Mutations in a minibinder directed at MoaD

The binder covered a largely hydrophobic patch on the strands and adjoining loops of bacterial MoaD, a molybdenum cofactor biosynthesis protein, with charged residues around the rim. All structures and binding changes described here were predicted computationally, and none was confirmed by measurement.

Target sequence: MIKVKLFATFREGRQKEVIFNYFEGINGRYILDKLDIKEEDIAIYLVNGLDGKIDNPLNDGDTISLFPPVGGG

Starting binder, 80 residues: SEREELRLAKRMIRRLKRMKRRYKRAAKREPDPRWALALVNFAASVIEFWDETRRAKQALLLIKIFMDEAGKYEAYIAAQ

Co-folded model of the target and the binder:
């Protein structure tokens, strides 16, 4: 399972946390597409509380944290 | 050092909490409260992230994002 934590305005119209089934090769870009979040609307993308890269593959059990800019995303 | 960074993060979170309270009060007095409330909402999320993770570097990065926007907001208010 991949846990995705949404912060600030990303929570508007969404749950605070979204769970994805893990598959080999899953990454942040797949998750953003499914959540209808544009990469340009992300101020900080974190994997397990550390800076991550959206195109890097994730590991099973990873937690993603998404922050928009102040007031927008 | 990691210990100094943790100490700084704790101090900055306390400052963030004070600014959040100040902006929440300011929003009540403003004809258009949206900018102040956006700052409050972002601050609340940073505090939640800090409480859950204690990741000092990332919390400080998020606080910098907040402070940059807060500076713009305060300059705007001062010019009114």
């Amino acid at each position: 399972m991949i846990k995705v934590k949404l912060f600030a305005t990303f929570r508007e119209g969404r749950q605070k946390e979204v769970i994805f089934n893990y598959f080999e090769g899953i990454n942040g870009r797949y998750i953003l597409d499914k959540l209808d979040i544009k990469e340009e609307d992300i101020a900080i993308y974190l994997v397990n509380g550390l800076d991550g890269k959206i195109d890097n593959p994730l590991n099973d059990g990873d937690t993603i944290s998404l922050f928009p800019p102040v007031g927008g995303g | 050092s990691e210990r100094e960074e943790l100490r700084l993060a704790k101090r900055m979170i306390r400052r963030l909490k004070r600014m959040k309270r100040r902006y929440k009060r300011a929003a009540k007095r403003e004809p258009d409260p949206r900018w102040a409330l956006a700052l409050v909402n972002f601050a609340a999320s940073v505090i939640e992230f800090w409480d859950e993770t204690r990741r000092a570097k990332q919390a400080l990065l998020l606080i910098k994002i907040f402070m940059d926007e807060a500076g713009k907001y305060e300059a705007y208010i001062a010019a009114q």

The patch comprised target residues F7, I44, L46 and F67 on the strands, flanked by loop residues including A8, G49, L50, P69 and V70. The binder lay across it with helices 2 and 3, and helix 2 also reached target K5 and R11. Each mutant was made from, and compared with, the parent sequence, meaning the best design up to that point.

1. For F49W, the predicted binding verdict was favorable. On binder helix 2, F49 had rested against target F7, L46 and F67. Tryptophan kept these partners and also reached target G49, although binder R55 lost its hydrogen bond to the backbone of target N48. The larger ring probably covered the hydrophobic patch more fully. F49W was carried forward.

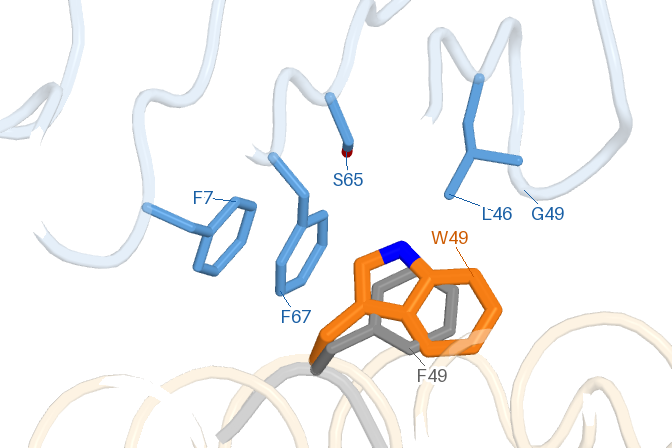
F49W, with the old side chain in gray, the new one in orange, and target F7, L46, G49, S65 and F67 in blue. Throughout, dashed lines are the polar contacts of just the one model drawn; the discussion ignores those that don't recur across predictions.

2. The model indicated that F42I+W49Y greatly weakened the interface. In the parent sequence, binder F42 on helix 2 lay against target F67, P69 and V70, while W49 covered the neighboring strands. The mutant could not be placed reliably on the target, and this pair alone did not show which mutation was responsible. Neither was kept.

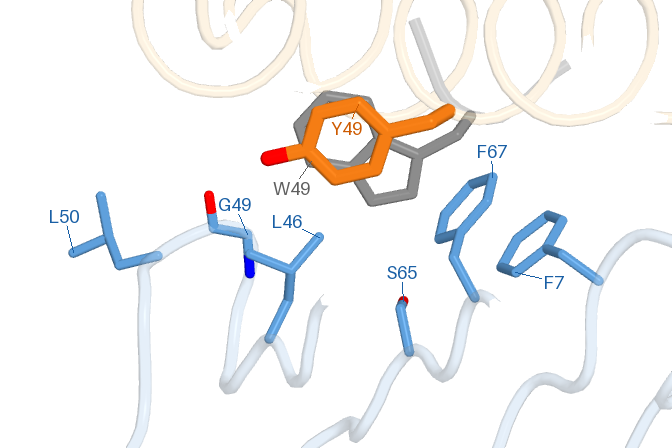
W49Y, with the mutant laid onto the earlier design's pose, beside target F7, L46, G49 and F67.

3. W49S was predicted to make the binder much looser than the parent sequence. No dependable binding arrangement emerged. A small, polar serine presumably could not replace the broad ring over target F7, L46, G49 and F67, and W49 was retained.

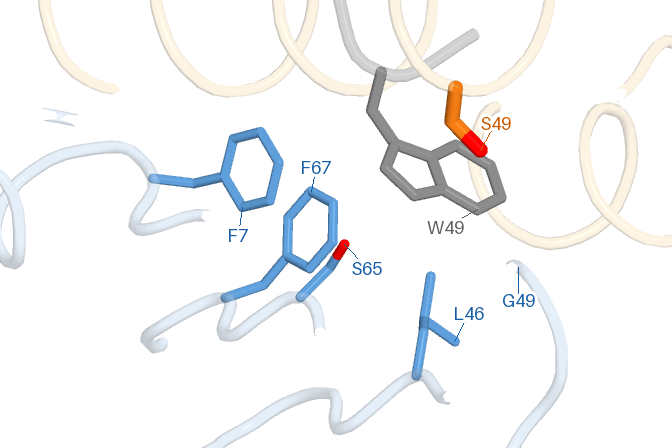
W49S beside target F7, L46, G49 and F67.

4. In terms of predicted binding, F42I alone was a large step backward. The binder's placement was again uncertain, even with W49 present. Isoleucine is hydrophobic, but its shorter, branched shape probably could not reproduce the fit of a flat ring against target F67, P69 and V70. F42 stayed.

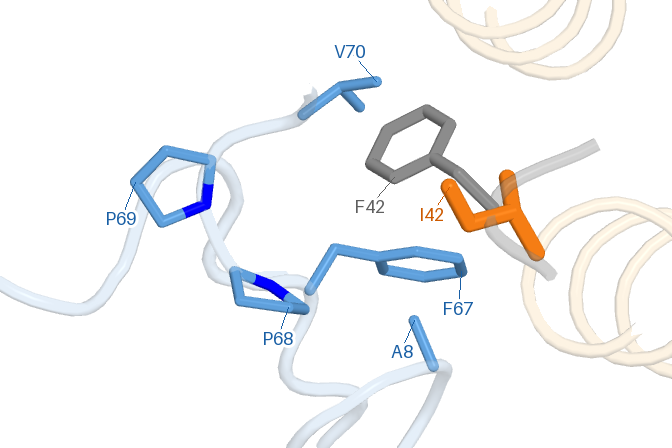
F42I among target A8, F67, P68, P69 and V70.

5. The computed verdict on A44D+A56P was favorable. Neither binder position, on helices 2 and 3 respectively, made steady contact with the target before or after, so contacts did not explain the gain. Proline may have suited the start of helix 3, and aspartate an exposed site, but their effects were not separated. Both entered the parent sequence.

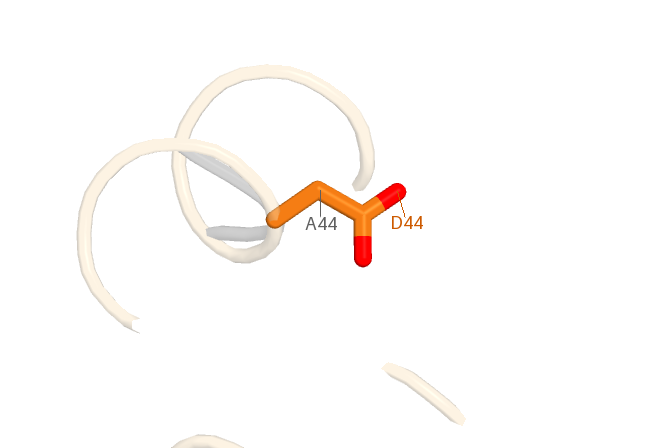
A44D, with no target residue close enough to be drawn.

6. According to the model, L62A weakened the interface severely. From binder helix 3, leucine had nestled against target I44 and F67, whereas alanine only grazed I44. The truncation likely left a gap over the hydrophobic strands, and it was discarded.

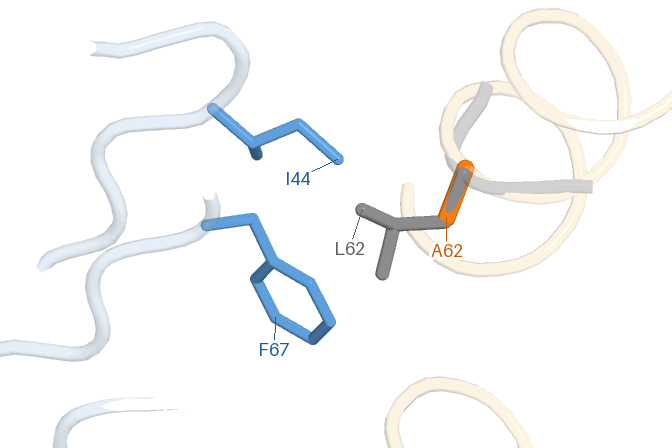
L62A beside target I44 and F67.

7. E74D was expected to leave the binder neither appreciably tighter nor looser. This helix 3 position had no lasting contact with the target as either residue, and the shorter side chain preserved the charge. The parent sequence kept E74.

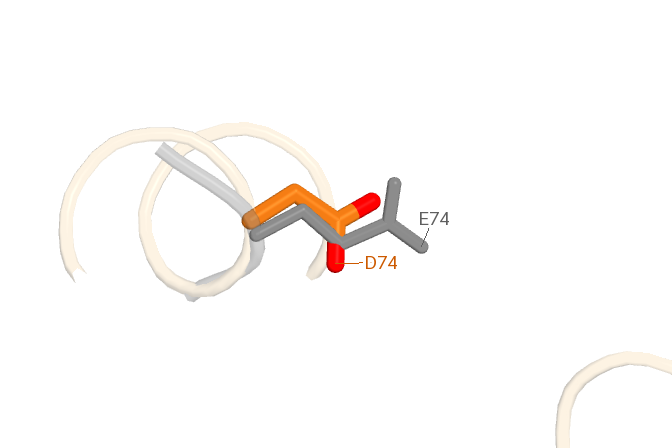
E74D, with no target residue near enough to show.

8. For modelled binding, S45T+L62I was a major setback. Binder S45 on helix 2 had sat against target F7 and A8, hydrogen-bonding to the A8 backbone, while L62 met target I44 and F67. The mutant had no reliable position on the target. Both mutations add branching next to the backbone, which may have disturbed the helices or their fit, but neither was tested alone. Both were dropped.

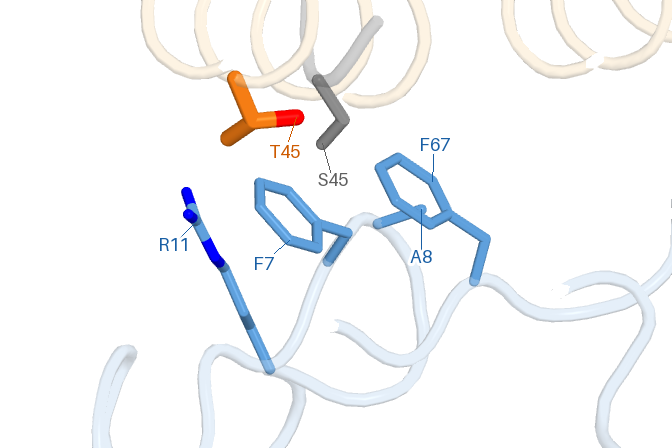
S45T near target F7, A8, R11 and F67.

9. For E48T, the predicted verdict was strongly unfavorable. Binder E48 on helix 2 had lain along target F7 and formed a salt bridge with target R11. Threonine maintained neither interaction, probably because it lacks both the reach and the charge. E48 was retained.

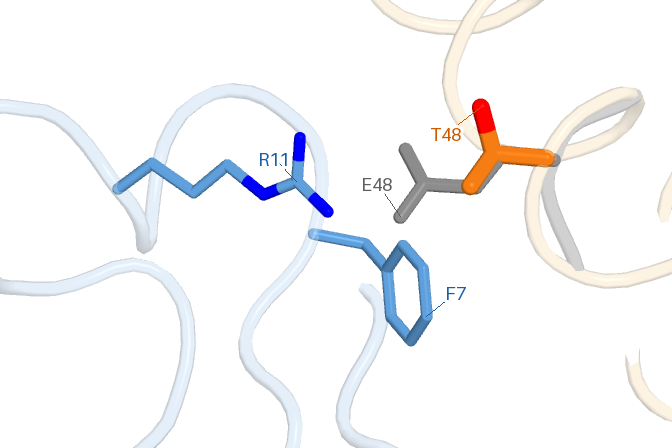
E48T beside target F7 and R11.

10. In the model, V46I+E52T greatly weakened the interface. Both sites were on binder helix 2, where position 46 only brushed target F67 with either side chain. At position 52, a salt bridge with target K5 gave way to a marginal contact, and binder W49 also lost its contact with target G49. The missing charge pair was a plausible cause, although the mutations were not separated. Neither was kept.

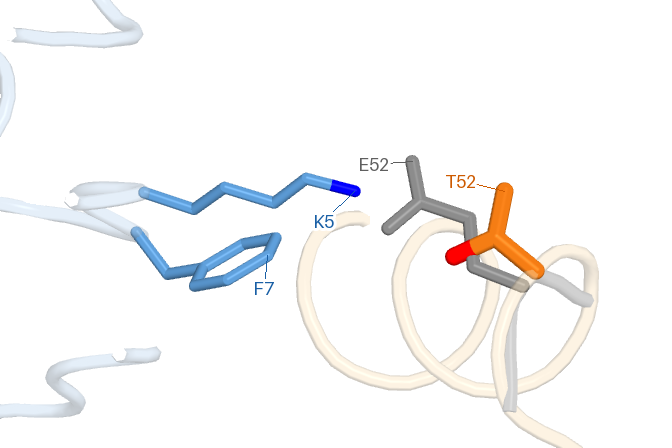
E52T beside target K5 and F7.

11. The reversion W49F was predicted to give a much looser binder than the parent sequence. Phenylalanine still met target F7, L46 and F67 but no longer reached G49, and binder R55 regained its hydrogen bond to the backbone of target N48. As with the first mutant, the wider ring appeared to be worth more than that bond. W49 stayed.

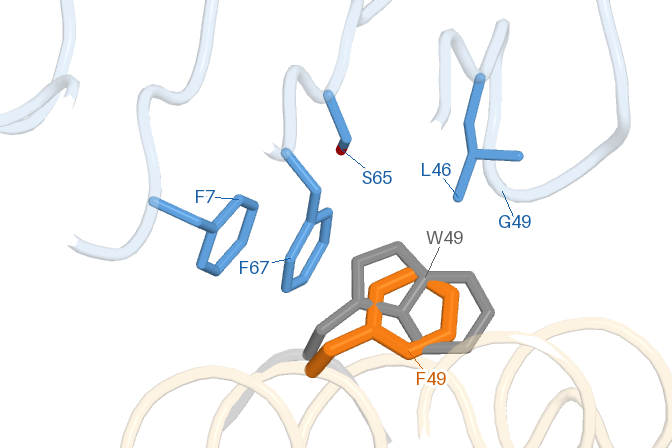
W49F beside target F7, L46, G49 and F67.

12. In terms of computed binding, A38V+E48F was a large step backward. At binder position 48, phenylalanine kept the contact with target F7 but lost the salt bridge to R11. Earlier on helix 2, A38 had skimmed target V70 and G71, and valine skimmed only V70. Binder L39 and F42 lost their contacts with target V70 and P69, respectively, while binder R55 gained a hydrogen bond to the target N48 backbone and binder E69 reached target G71. The result agreed with a need for charge at position 48, though A38V may have contributed. The pair was discarded.

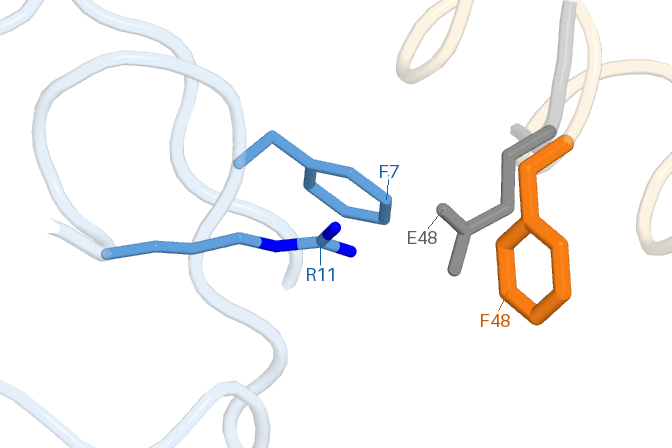
E48F beside target F7 and R11.

13. The predicted verdict on D51N was neutral. Binder position 51, on helix 2, had no persistent target partner before or after, so its charge appeared to matter little. The parent sequence was unchanged.

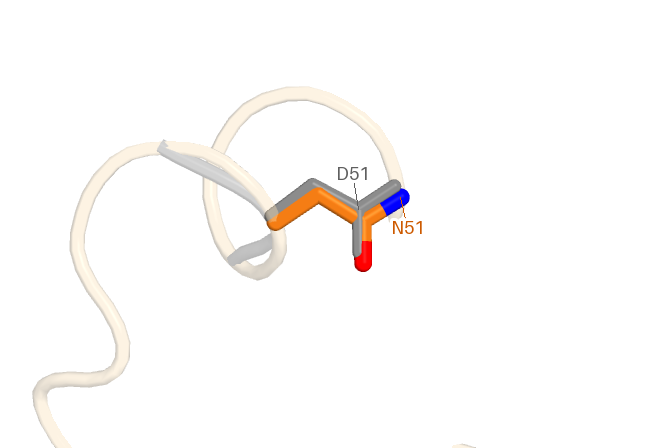
Binder mutation D51N, with no target residue close enough to be drawn.

14. The model indicated that L61K strengthened the interface. On binder helix 3, leucine had made only glancing contact with target I44 and D51. Lysine formed a salt bridge with target D51, and binder Q58 gained a hydrogen bond to the same aspartate. A long, positive side chain seemed better matched to this acidic edge of the patch. L61K was carried forward.

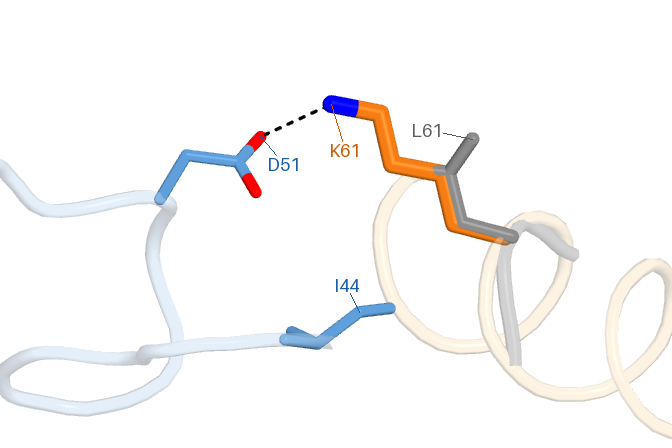
L61K beside target I44 and D51.

15. S45A was expected to make the binder far looser than the parent sequence. Alanine remained against target F7 and A8 and added a contact with F67, but the hydrogen bond to the A8 backbone disappeared. The extra nonpolar contact apparently could not compensate for the missing hydroxyl. S45 was retained.

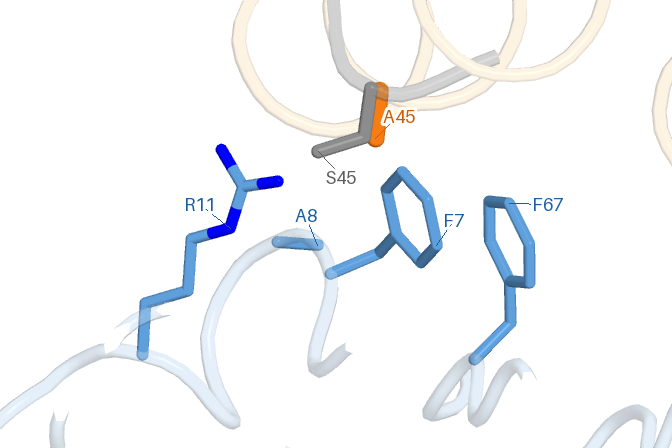
S45A near target F7, A8, R11 and F67.

16. For predicted binding, L62M was a step backward. Methionine met target I44 and F67 as leucine had, but binder Q58 lost its contact with target L46. The penalty was milder than for alanine, suggesting that hydrophobic bulk helped here and that leucine's shape mattered as well. L62 stayed.

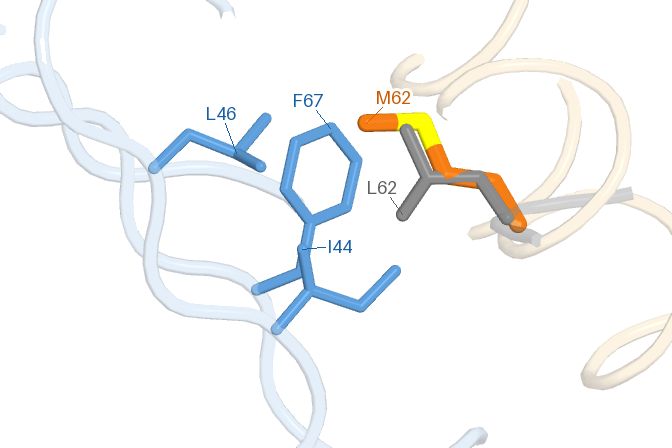
L62M beside target I44, L46 and F67.

17. For L39V, the computed verdict was unfavorable. Binder L39 on helix 2 had leaned on target V70, which the shorter valine scarcely reached, and binder F42 lost its contact with target P69. Leucine's length probably helped seat the helix against this target loop. The mutation was not kept.

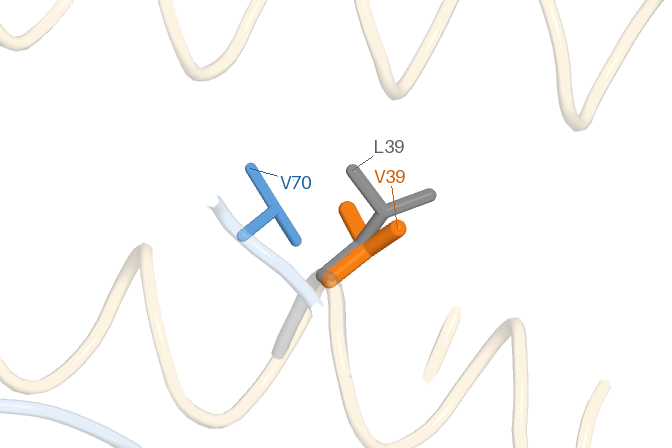
L39V beside target V70.

The best design overall carried A44D+F49W+A56P+L61K. It was predicted to bind far better than the starting binder, and its interface was modelled with confidence.

Final binder: SEREELRLAKRMIRRLKRMKRRYKRAAKREPDPRWALALVNFADSVIEWWDETRRPKQALKLIKIFMDEAGKYEAYIAAQ

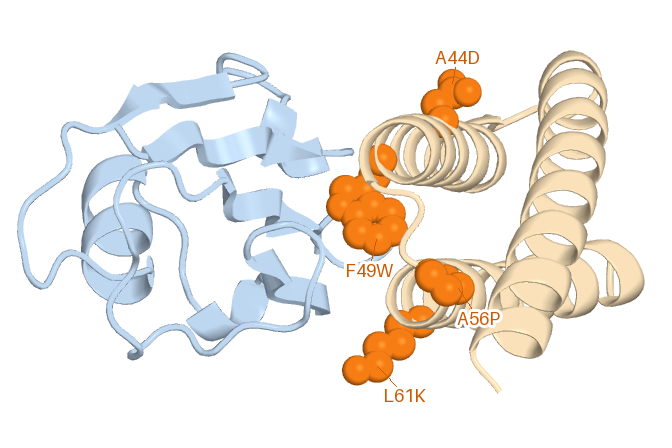
The final complex, with the target in pale blue, the binder in pale orange, and side chains that differ from the start as orange spheres.

Against this MoaD surface, the predictions favored large, well-fitted hydrophobic side chains at the center of the interface. These were binder W49 over target F7, L46, G49 and F67, binder F42 against target F67, P69 and V70, and binder L62 against target I44 and F67, with binder L39 extending the cover to target V70. Beside them, the predictions favored serine at position 45, whose hydroxyl could pair with the target A8 backbone.

At the rim, they favored long side chains of complementary charge: binder E48 for target R11, binder E52 for target K5 (changed only in a double mutant), and binder K61, supported by Q58, for target D51. D44 and P56 were favored as a pair, without steady target contact. The changes to avoid, by these predictions, were shrinking or reshaping the hydrophobic anchors, removing the hydroxyl at position 45, and giving up the salt bridges.